Scientist: The target is the glycerol operon regulatory protein from Bacillales, with this sequence: MEGTEHQQVNSTVERALILLELVSEKGEGVALAELVKEVGLPKTTIYRLLETLKSRNYVQFDPSTDKYSIGLKTLEIGVFGLHKMQIVEVASRHLRELSEITGETSFFAAYHSGETVYLYKIEGSRSISIRAELGMRRPVHCTAVGKAILSTYSREEVNRIIQEKGMARYTPNTIVDLEQLHEELRNIRKAGYAMDREEIEAGLTCYAVPIYNYTGRSVGTISLGGPASRMVENKNELTRELMEAGLRISRRLGFVPRIGSKL

The starting binder is a nanobody: EVQLLESGGGEVQPGGSLRLSCAASGFTLSNYIMHWYRQAPGKQREWVSTIQTDGKTYYASSVKGRFTISRDNAKNTLYLQMSSLRAEDTAVYYCAKDRSYRGYGYGVDYWGQGTLVTVKP

Modelled complex:
């Protein structure tokens, strides 16, 4: 054990990380004196390291108790990193299976600032397929992904988003009336999936379902997209496989659906 | 820098006509989907008309047959010809640029400052 612990490291960084870990273990907070006792470094050294961690919000200090506790920066980094890694890791396997079973291209997408953003893609096996690239932004009112996301929001939230972003017509099939959109969202909630019936681009049809985490809130969507005629012809199989994949992903993220719920 | 400058608004009697212009700079207008929107007092902003990069046009049902969207590529200018105007057409009219160019996505990314159209009874 001793020989493996003597790798060359930056001792100041290591000491700061050890202090951060000790502070986190004490949950309710820990006094400087206790940290000095546990670490065995000079009090001035520990104080300077803690002030550095505090200056970047990794720890916080409560002057009424004279104790250090974990700061919000650690939560910000941890939640953000875990969210990205867990969702992509969980979703990618199920999206690959979905694309293999259906032959269609599958996506994971997130909501960001009133728009949808594709974050992960598994190419289908068919020679004619949807052309979409990661990072592209699309409106929420006329995409399956967007409507799936909106179906999880309150009427007031949907209205605010549409007021900001608008409801432009991109094809003859685009929904451009707010009350008609609310009717569509109600139908999506009942059916358990959203459909883009050539609403953003002629010849393109997509299906999408929301993905939920343990809080029951939507954290993204998965979708299938392809040529409209093929997607419509195979609608029942595609929507069944998509909804099953969506439920499996959501359950692995800790979602517990209510009895009688479609998802 | 992208700029959209609307003009041509004003007061008009019912049944009258106006032509709105939107002078674009900082991009080639014909490469993008372009829209007209309007916002009446106390109401939500609503879509009015769209012109696609290939020239295909769409209209809200409330204005179809009365309004015509067009563009002049040489002047880099978008137009909205409005005829048979009604009191309910009273609004601030906005020109809007879509980001849709060579598959870069969709959705409005720039708005003009608007021009007021008032139809007096």
């Amino acid at each position: 054990m001793e020989g493996t612990e003597h790798q060359q490291v930056n001792s100041t960084v290591e000491r700061a990380l050890i202090l951060l870990e000790l502070v986190s273990e004490k949950g309710e907070g820990v006094a400087l004196a206790e940290l000095v006792k546990e670490v065995g470094l000079p009090k001035t050294t520990i104080y300077r390291l803690l002030e550095t961690l505090k200056s970047r919000n990794y720890v916080q200090f409560d002057p009424s108790t004279d104790k250090y506790s974990i700061g919000l920066k650690t939560l910000e980094i941890g939640v953000f990193g875990l969210h990205k890694m867990q969702i992509v890791e969980v979703a990618s396997r199920h999206l690959r299976e979905l694309s293999e079973i259906t032959g269609e291209t599958s996506f994971f997408a997130a909501y960001h600032s009133g728009e949808t953003v594709y974050l992960y893609k598994i190419e289908g096996s068919r020679s004619i397929s949807i052309r979409a690239e990661l990072g592209m932004r699309r409106p929420v009112h006329c995409t399956a992904v967007g409507k799936a996301i909106l179906s999880t929001y309150s009427r007031e939230e949907v209205n605010r988003i549409i007021q900001e972003k608008g409801m432009a017509r991109y094809t003859p099939n685009t929904i451009v009336d707010l009350e008609q959109l609310h009717e569509e969202l109600r139908n999506i909630r009942k059916a358990g999936y959203a459909m883009d019936r050539e609403e953003i681009e002629a010849g393109l049809t997509c299906y999408a379902v929301p993905i939920y985490n343990y809080t029951g809130r939507s954290v993204g969507t998965i979708s299938l997209g392809g040529p409209a005629s093929r997607m419509v012809e195979n609608k029942n199989e595609l929507t069944r496989e998509l909804m099953e994949a969506g439920l499996r992903i959501s359950r692995r993220l800790g979602f517990v659906p209510r009895i009688g719920s479609k998802l | 820098e992208v700029q959209l400058l609307e003009s041509g608004g004003g007061e008009v009697q019912p049944g009258g006509s106006l032509r709105l212009s939107c002078a674009a700079s900082g991009f080639t207008l014909s490469n993008y989907i372009m829209h007209w929107y309007r916002q009446a007092p106390g109401k939500q902003r609503e879509w009015v008309s769209t012109i696609q990069t290939d020239g295909k046009t769409y209209y809200a049902s409330s204005v179809k047959g009365r309004f015509t969207i067009s563009r002049d590529n040489a002047k880099n200018t978008l137009y909205l010809q409005m005829s048979s105007l009604r009191a309910e057409d009273t609004a601030v009219y906005y020109c809007a640029k879509d980001r849709s160019y060579r598959g870069y996505g969709y959705g409005v990314d720039y708005w003009g400052q608007g021009t007021l159209v008032t139809v007096k009874p």

How does it sit on the target?

Colleague: Every structure and change in binding here is predicted, not measured. Numbering runs sequentially along each chain, with no antibody scheme.

The binder gathers around the target's loop residue Tyr170. Binder Ile33, His35, Asp98 and Tyr106 lie against it, while Gln52, Asp98 and the Gly107 backbone hydrogen-bond to it. The binder's framework Tyr37 and Trp47 and CDR2 Tyr58 cover the surrounding loop. In CDR3, Arg99 forms a salt bridge with target Glu115.

Scientist: Does a binder carrying p.Gly105Pro bind more tightly or more loosely than this starting design?

Colleague: More loosely, by prediction. This CDR3 glycine only grazes target Met136 and Arg137, whereas proline rests against target Tyr170 and Ile200. New contacts appear elsewhere, but binder Tyr106 loses its backbone hydrogen bond to target Arg137 and its contact with Arg138, and binder Arg99 leaves target Arg137. Proline's constrained backbone probably reshapes the loop.

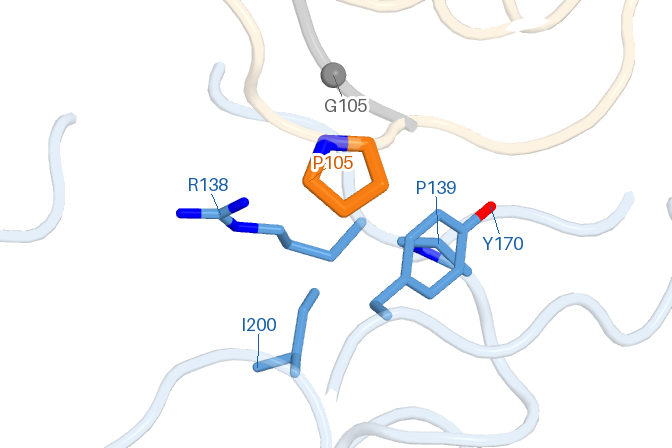
The p.Gly105Pro site, with the old residue in gray, the new in orange, and target Arg138, Pro139, Tyr170 and Ile200 in blue. These views use one predicted model apiece and draw its polar contacts as dashes; only those that persist from model to model count as bonds in the text.

Scientist: What is the impact of p.Tyr106Thr on binding strength?

Colleague: Predicted strength decreases. Besides its backbone bond to target Arg137, this CDR3 tyrosine lies against target Arg138, Pro139, Tyr170 and Ile200. Threonine only skims the area and loses that bond. It seems too short to span the surface the ring covers.

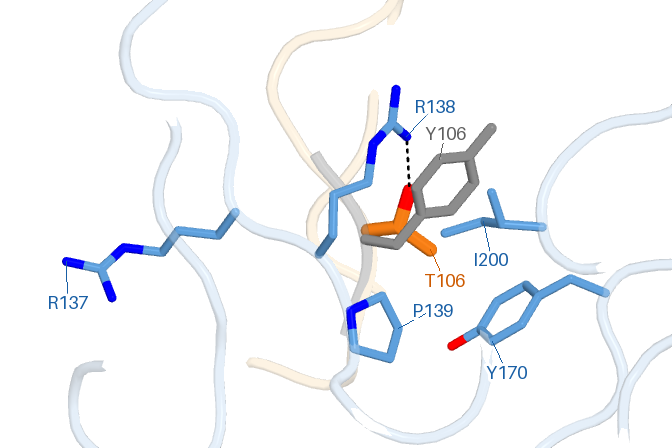
The p.Tyr106Thr site, with target Arg137, Arg138, Pro139, Tyr170 and Ile200.

Scientist: How does p.Tyr106Trp change binding?

Colleague: It sharply erodes predicted binding. Where tyrosine fits among target Pro139, Tyr170 and Ile200, the tryptophan candidate has no reliable placement, so there are no new contacts to read. Being aromatic is evidently insufficient, and the double ring may be too bulky.

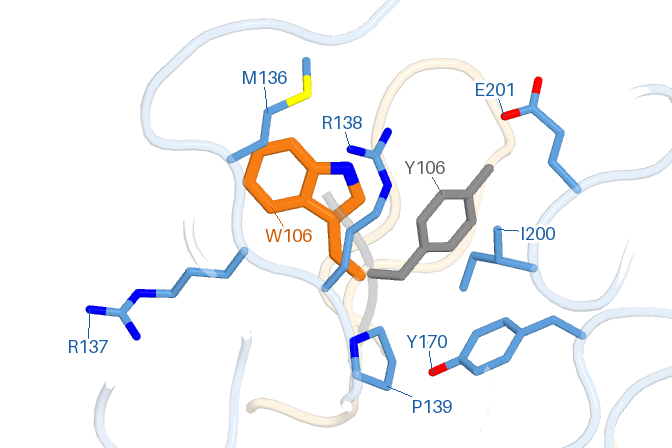
The p.Tyr106Trp site, with target residues including Arg137, Pro139, Tyr170 and Ile200.

Scientist: Does p.Gly105Tyr strengthen binding?

Colleague: No, modelled binding gets much weaker. Glycine sits lightly beside target Met136 and Arg137, and with tyrosine there the binder finds no convincing position. Since proline also falls short, the loop may need glycine's small size or backbone freedom.

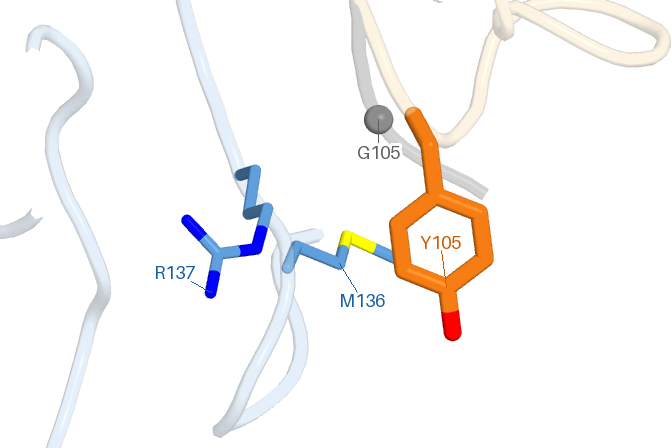
The p.Gly105Tyr site, with target Met136 and Arg137.

Scientist: If p.Gly107Val were built, would it beat the current lead?

Colleague: Probably not; it is expected to fall far short. This CDR3 glycine hydrogen-bonds to target Tyr170 through its backbone, and the valine candidate cannot be placed with confidence. A branched side chain could keep the backbone from approaching so closely.

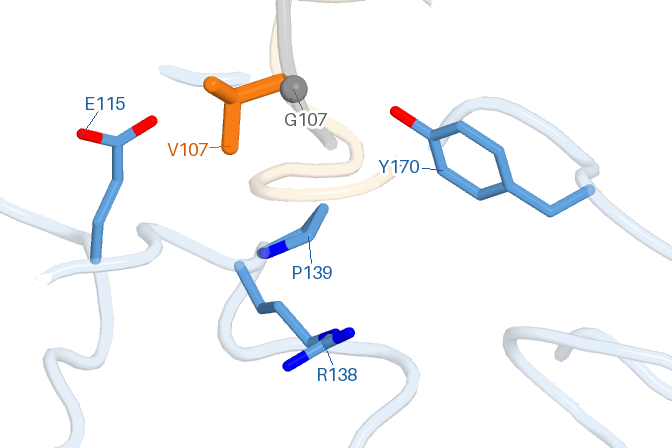
The p.Gly107Val site, with target Glu115, Arg138, Pro139 and Tyr170.

Scientist: Where does p.Asp98Lys stand relative to the current lead?

Colleague: Far behind in predicted binding. The CDR3 aspartate both touches and hydrogen-bonds to target Tyr170, while lysine yields no dependable complex. Replacing a short, negative hydrogen-bond acceptor with a long, positive donor plausibly spoils that pairing.

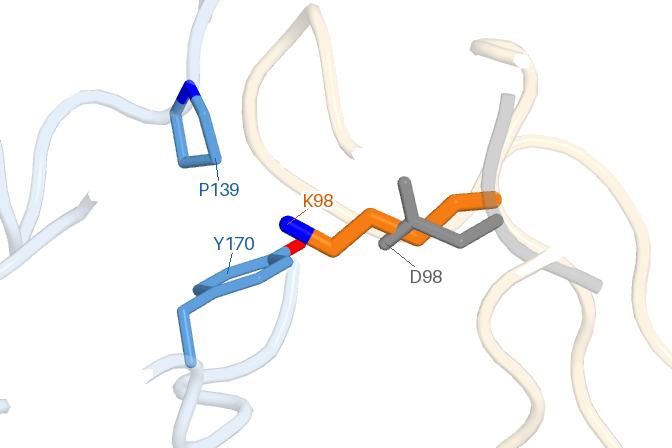
The p.Asp98Lys site, with target Pro139 and Tyr170.

Scientist: Does the p.Tyr104Phe candidate bind more tightly or more loosely?

Colleague: Neither; it is predicted to bind about as well. The CDR3 tyrosine brushes target Met136, and phenylalanine settles more fully against it. A nonpolar ring suits methionine, but the added contact brings no clear benefit, so the mutation is not kept.

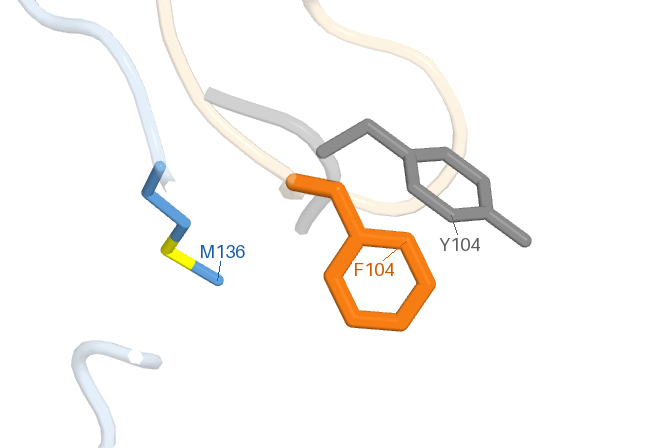
The p.Tyr104Phe site, with target Met136.

Scientist: What does p.Tyr106Asp do to binding strength?

Colleague: Computed strength drops steeply, and no trustworthy arrangement emerges. A small, charged side chain is probably a poor substitute for a ring against target Pro139, Tyr170 and Ile200, even with target arginines nearby. With threonine and tryptophan also behind, the site seems to prefer tyrosine's size and shape.

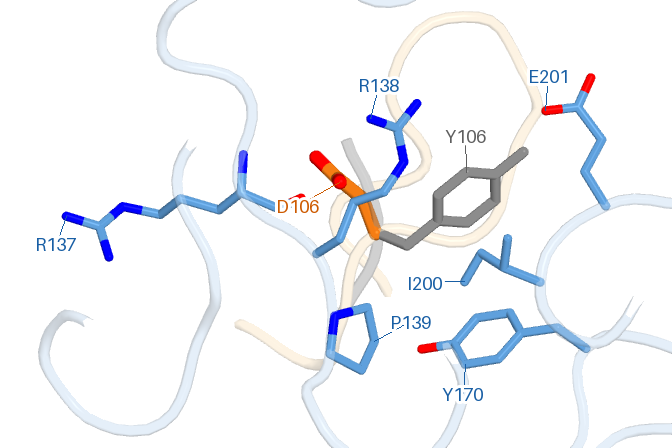
The p.Tyr106Asp site, with target residues including Arg137, Arg138, Tyr170 and Ile200.

Scientist: How does p.Val108Thr change binding?

Colleague: It greatly boosts predicted binding, and this candidate replaces the starting design as the current lead. The CDR3 valine grazes target Tyr170, and threonine, similar in shape but bearing a hydroxyl, grazes target Lys165 as well.

The larger differences lie elsewhere. In the binder's framework, Gln39 gains a hydrogen bond to target Gln163, Trp111 gains one to the backbone of target Glu164, and Gln44 meets target Leu178. Meanwhile binder His35 leaves target Tyr170, and binder Tyr106 loses its backbone bond to target Arg137 and its contact with Pro139. The binder may settle differently, though threonine's own faint contacts don't explain so large a gain.

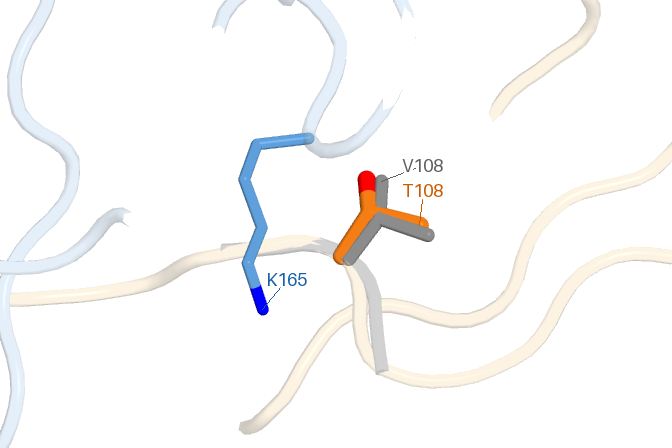
The p.Val108Thr site, with target Lys165.

Scientist: Does p.Gly105Pro strengthen binding when added to this lead?

Colleague: No, predicted binding gets weaker. Glycine here skims target Arg138, Pro139 and Ile200, while proline presses on target Tyr170 and Ile200. Binder Trp111 gains contact with target Glu164, but binder Gly107 loses its backbone hydrogen bond to target Tyr170. In both backgrounds, proline adds packing while a neighbor loses a backbone bond, apparently a poor trade.

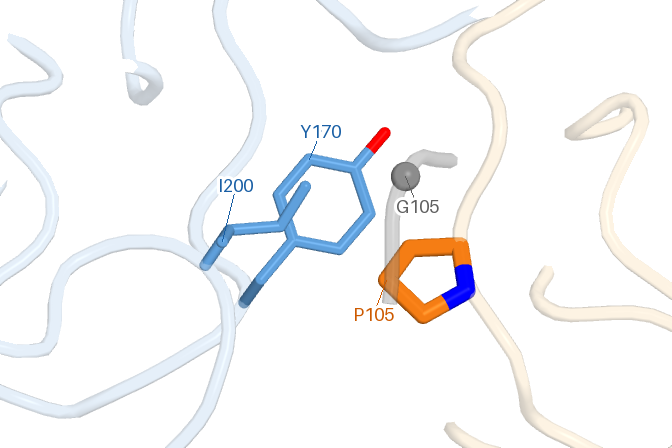
The p.Gly105Pro site, with target Tyr170 and Ile200.

Scientist: Would a p.His35Tyr candidate beat the current lead?

Colleague: Probably not; its computed binding falls far short. This CDR1 histidine rests on target Ala168, and the tyrosine version has no credible docked position. There may be no room for a larger ring so close to the target's loop.

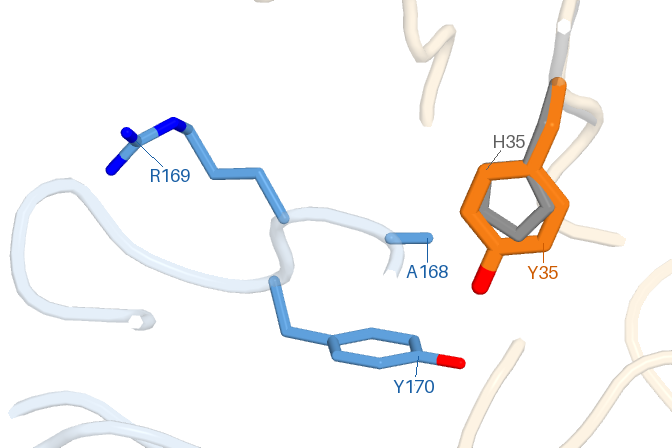
The p.His35Tyr site, with target Ala168, Arg169 and Tyr170.

Scientist: Where does p.Arg99Asn stand against the current lead?

Colleague: Far behind, as modelled. Arginine pairs with target Glu115, whereas the shorter, neutral asparagine holds no consistent contact with the target. Binder Tyr106 picks up target Pro139 and Ile200, but that apparently cannot make up for the salt bridge.

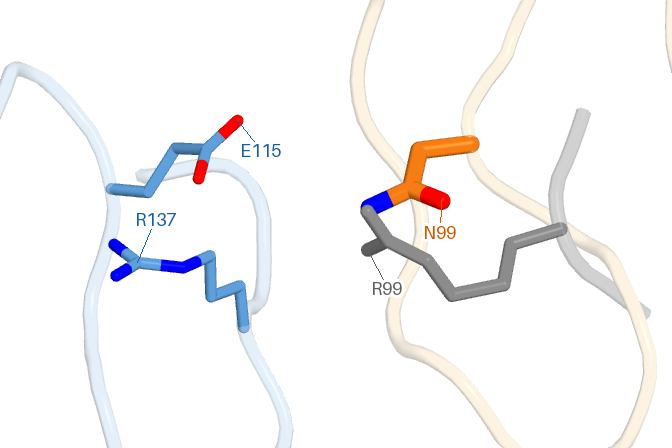
The p.Arg99Asn site, with target Glu115 and Arg137.

Scientist: Does p.Tyr104Ser make binding tighter or looser?

Colleague: Tighter, by prediction, so it joins p.Val108Thr in the current lead. The tyrosine lies against target Glu201 in this background, while serine meets target Glu25. Binder Tyr106 regains its backbone bond to target Arg137 and its contact with Pro139, and binder Gln44 rests against target Gln163. A small polar residue may let CDR3 seat better, which would fit phenylalanine, still bulky, making little difference earlier.

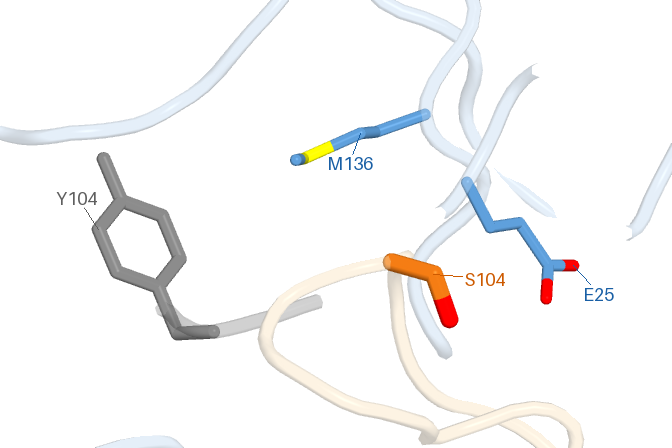
The p.Tyr104Ser site, with target Glu25 and Met136.

Scientist: With that serine in place, what is the impact of p.Arg99Asn?

Colleague: Predicted binding strength decreases greatly, and the binder can no longer be placed reliably. Arginine bridges to target Glu115 and lies against target Arg137. It sits near the positive charges of both that arginine and target Lys165, yet its reach and salt bridge seem to outweigh any repulsion.

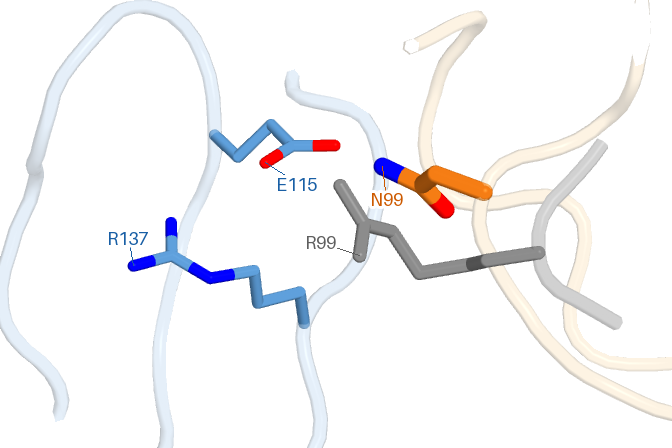
The p.Arg99Asn site, shown beside target Glu115 and Arg137.

Scientist: Which design is best overall?

Colleague: The p.Val108Thr/p.Tyr104Ser design, which has a confidently modelled interface and is predicted to bind far better than the start. Its sequence is: EVQLLESGGGEVQPGGSLRLSCAASGFTLSNYIMHWYRQAPGKQREWVSTIQTDGKTYYASSVKGRFTISRDNAKNTLYLQMSSLRAEDTAVYYCAKDRSYRGSGYGTDYWGQGTLVTVKP

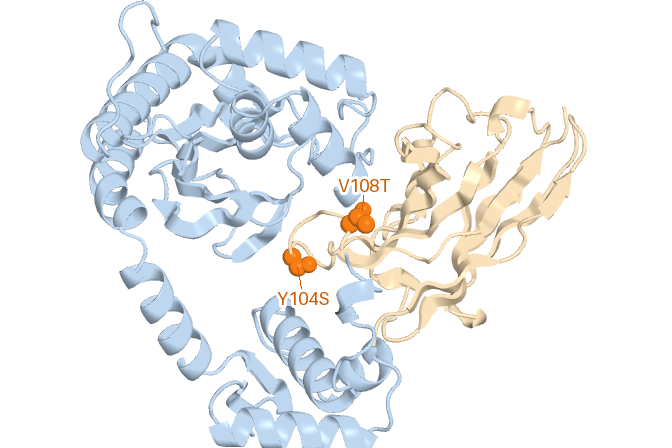
The whole complex, with the target pale blue, the binder pale orange and the p.Val108Thr/p.Tyr104Ser side chains as orange spheres.

Scientist: So what does this target want from a binder?

Colleague: The predictions favor a close fit around target Tyr170 and its loop. On the binder, that means a short hydrogen-bond acceptor at Asp98, a modest ring at His35, tyrosine at 106, and glycines at 105 and 107. They also favor a long, positive side chain at binder 99 to reach target Glu115.

The binder's aromatic Tyr37, Trp47 and Tyr58 cover the same loop. Its Gln39 and Trp111 hydrogen-bond to the adjoining target helix, and its Thr28, Tyr32 and Tyr101 reach the patch around target Lys26 and Glu38. None of these is varied, so their importance is inferred from contacts alone.

The predicted gains come from small hydroxyl-bearing residues at binder 104 and 108, both only lightly engaged at the start. The predictions argue against proline or bulk at binder 105, branching at 107, a larger ring at 35 or 106, a small residue at 106, charge reversal at 98, and giving up the salt bridge at 99.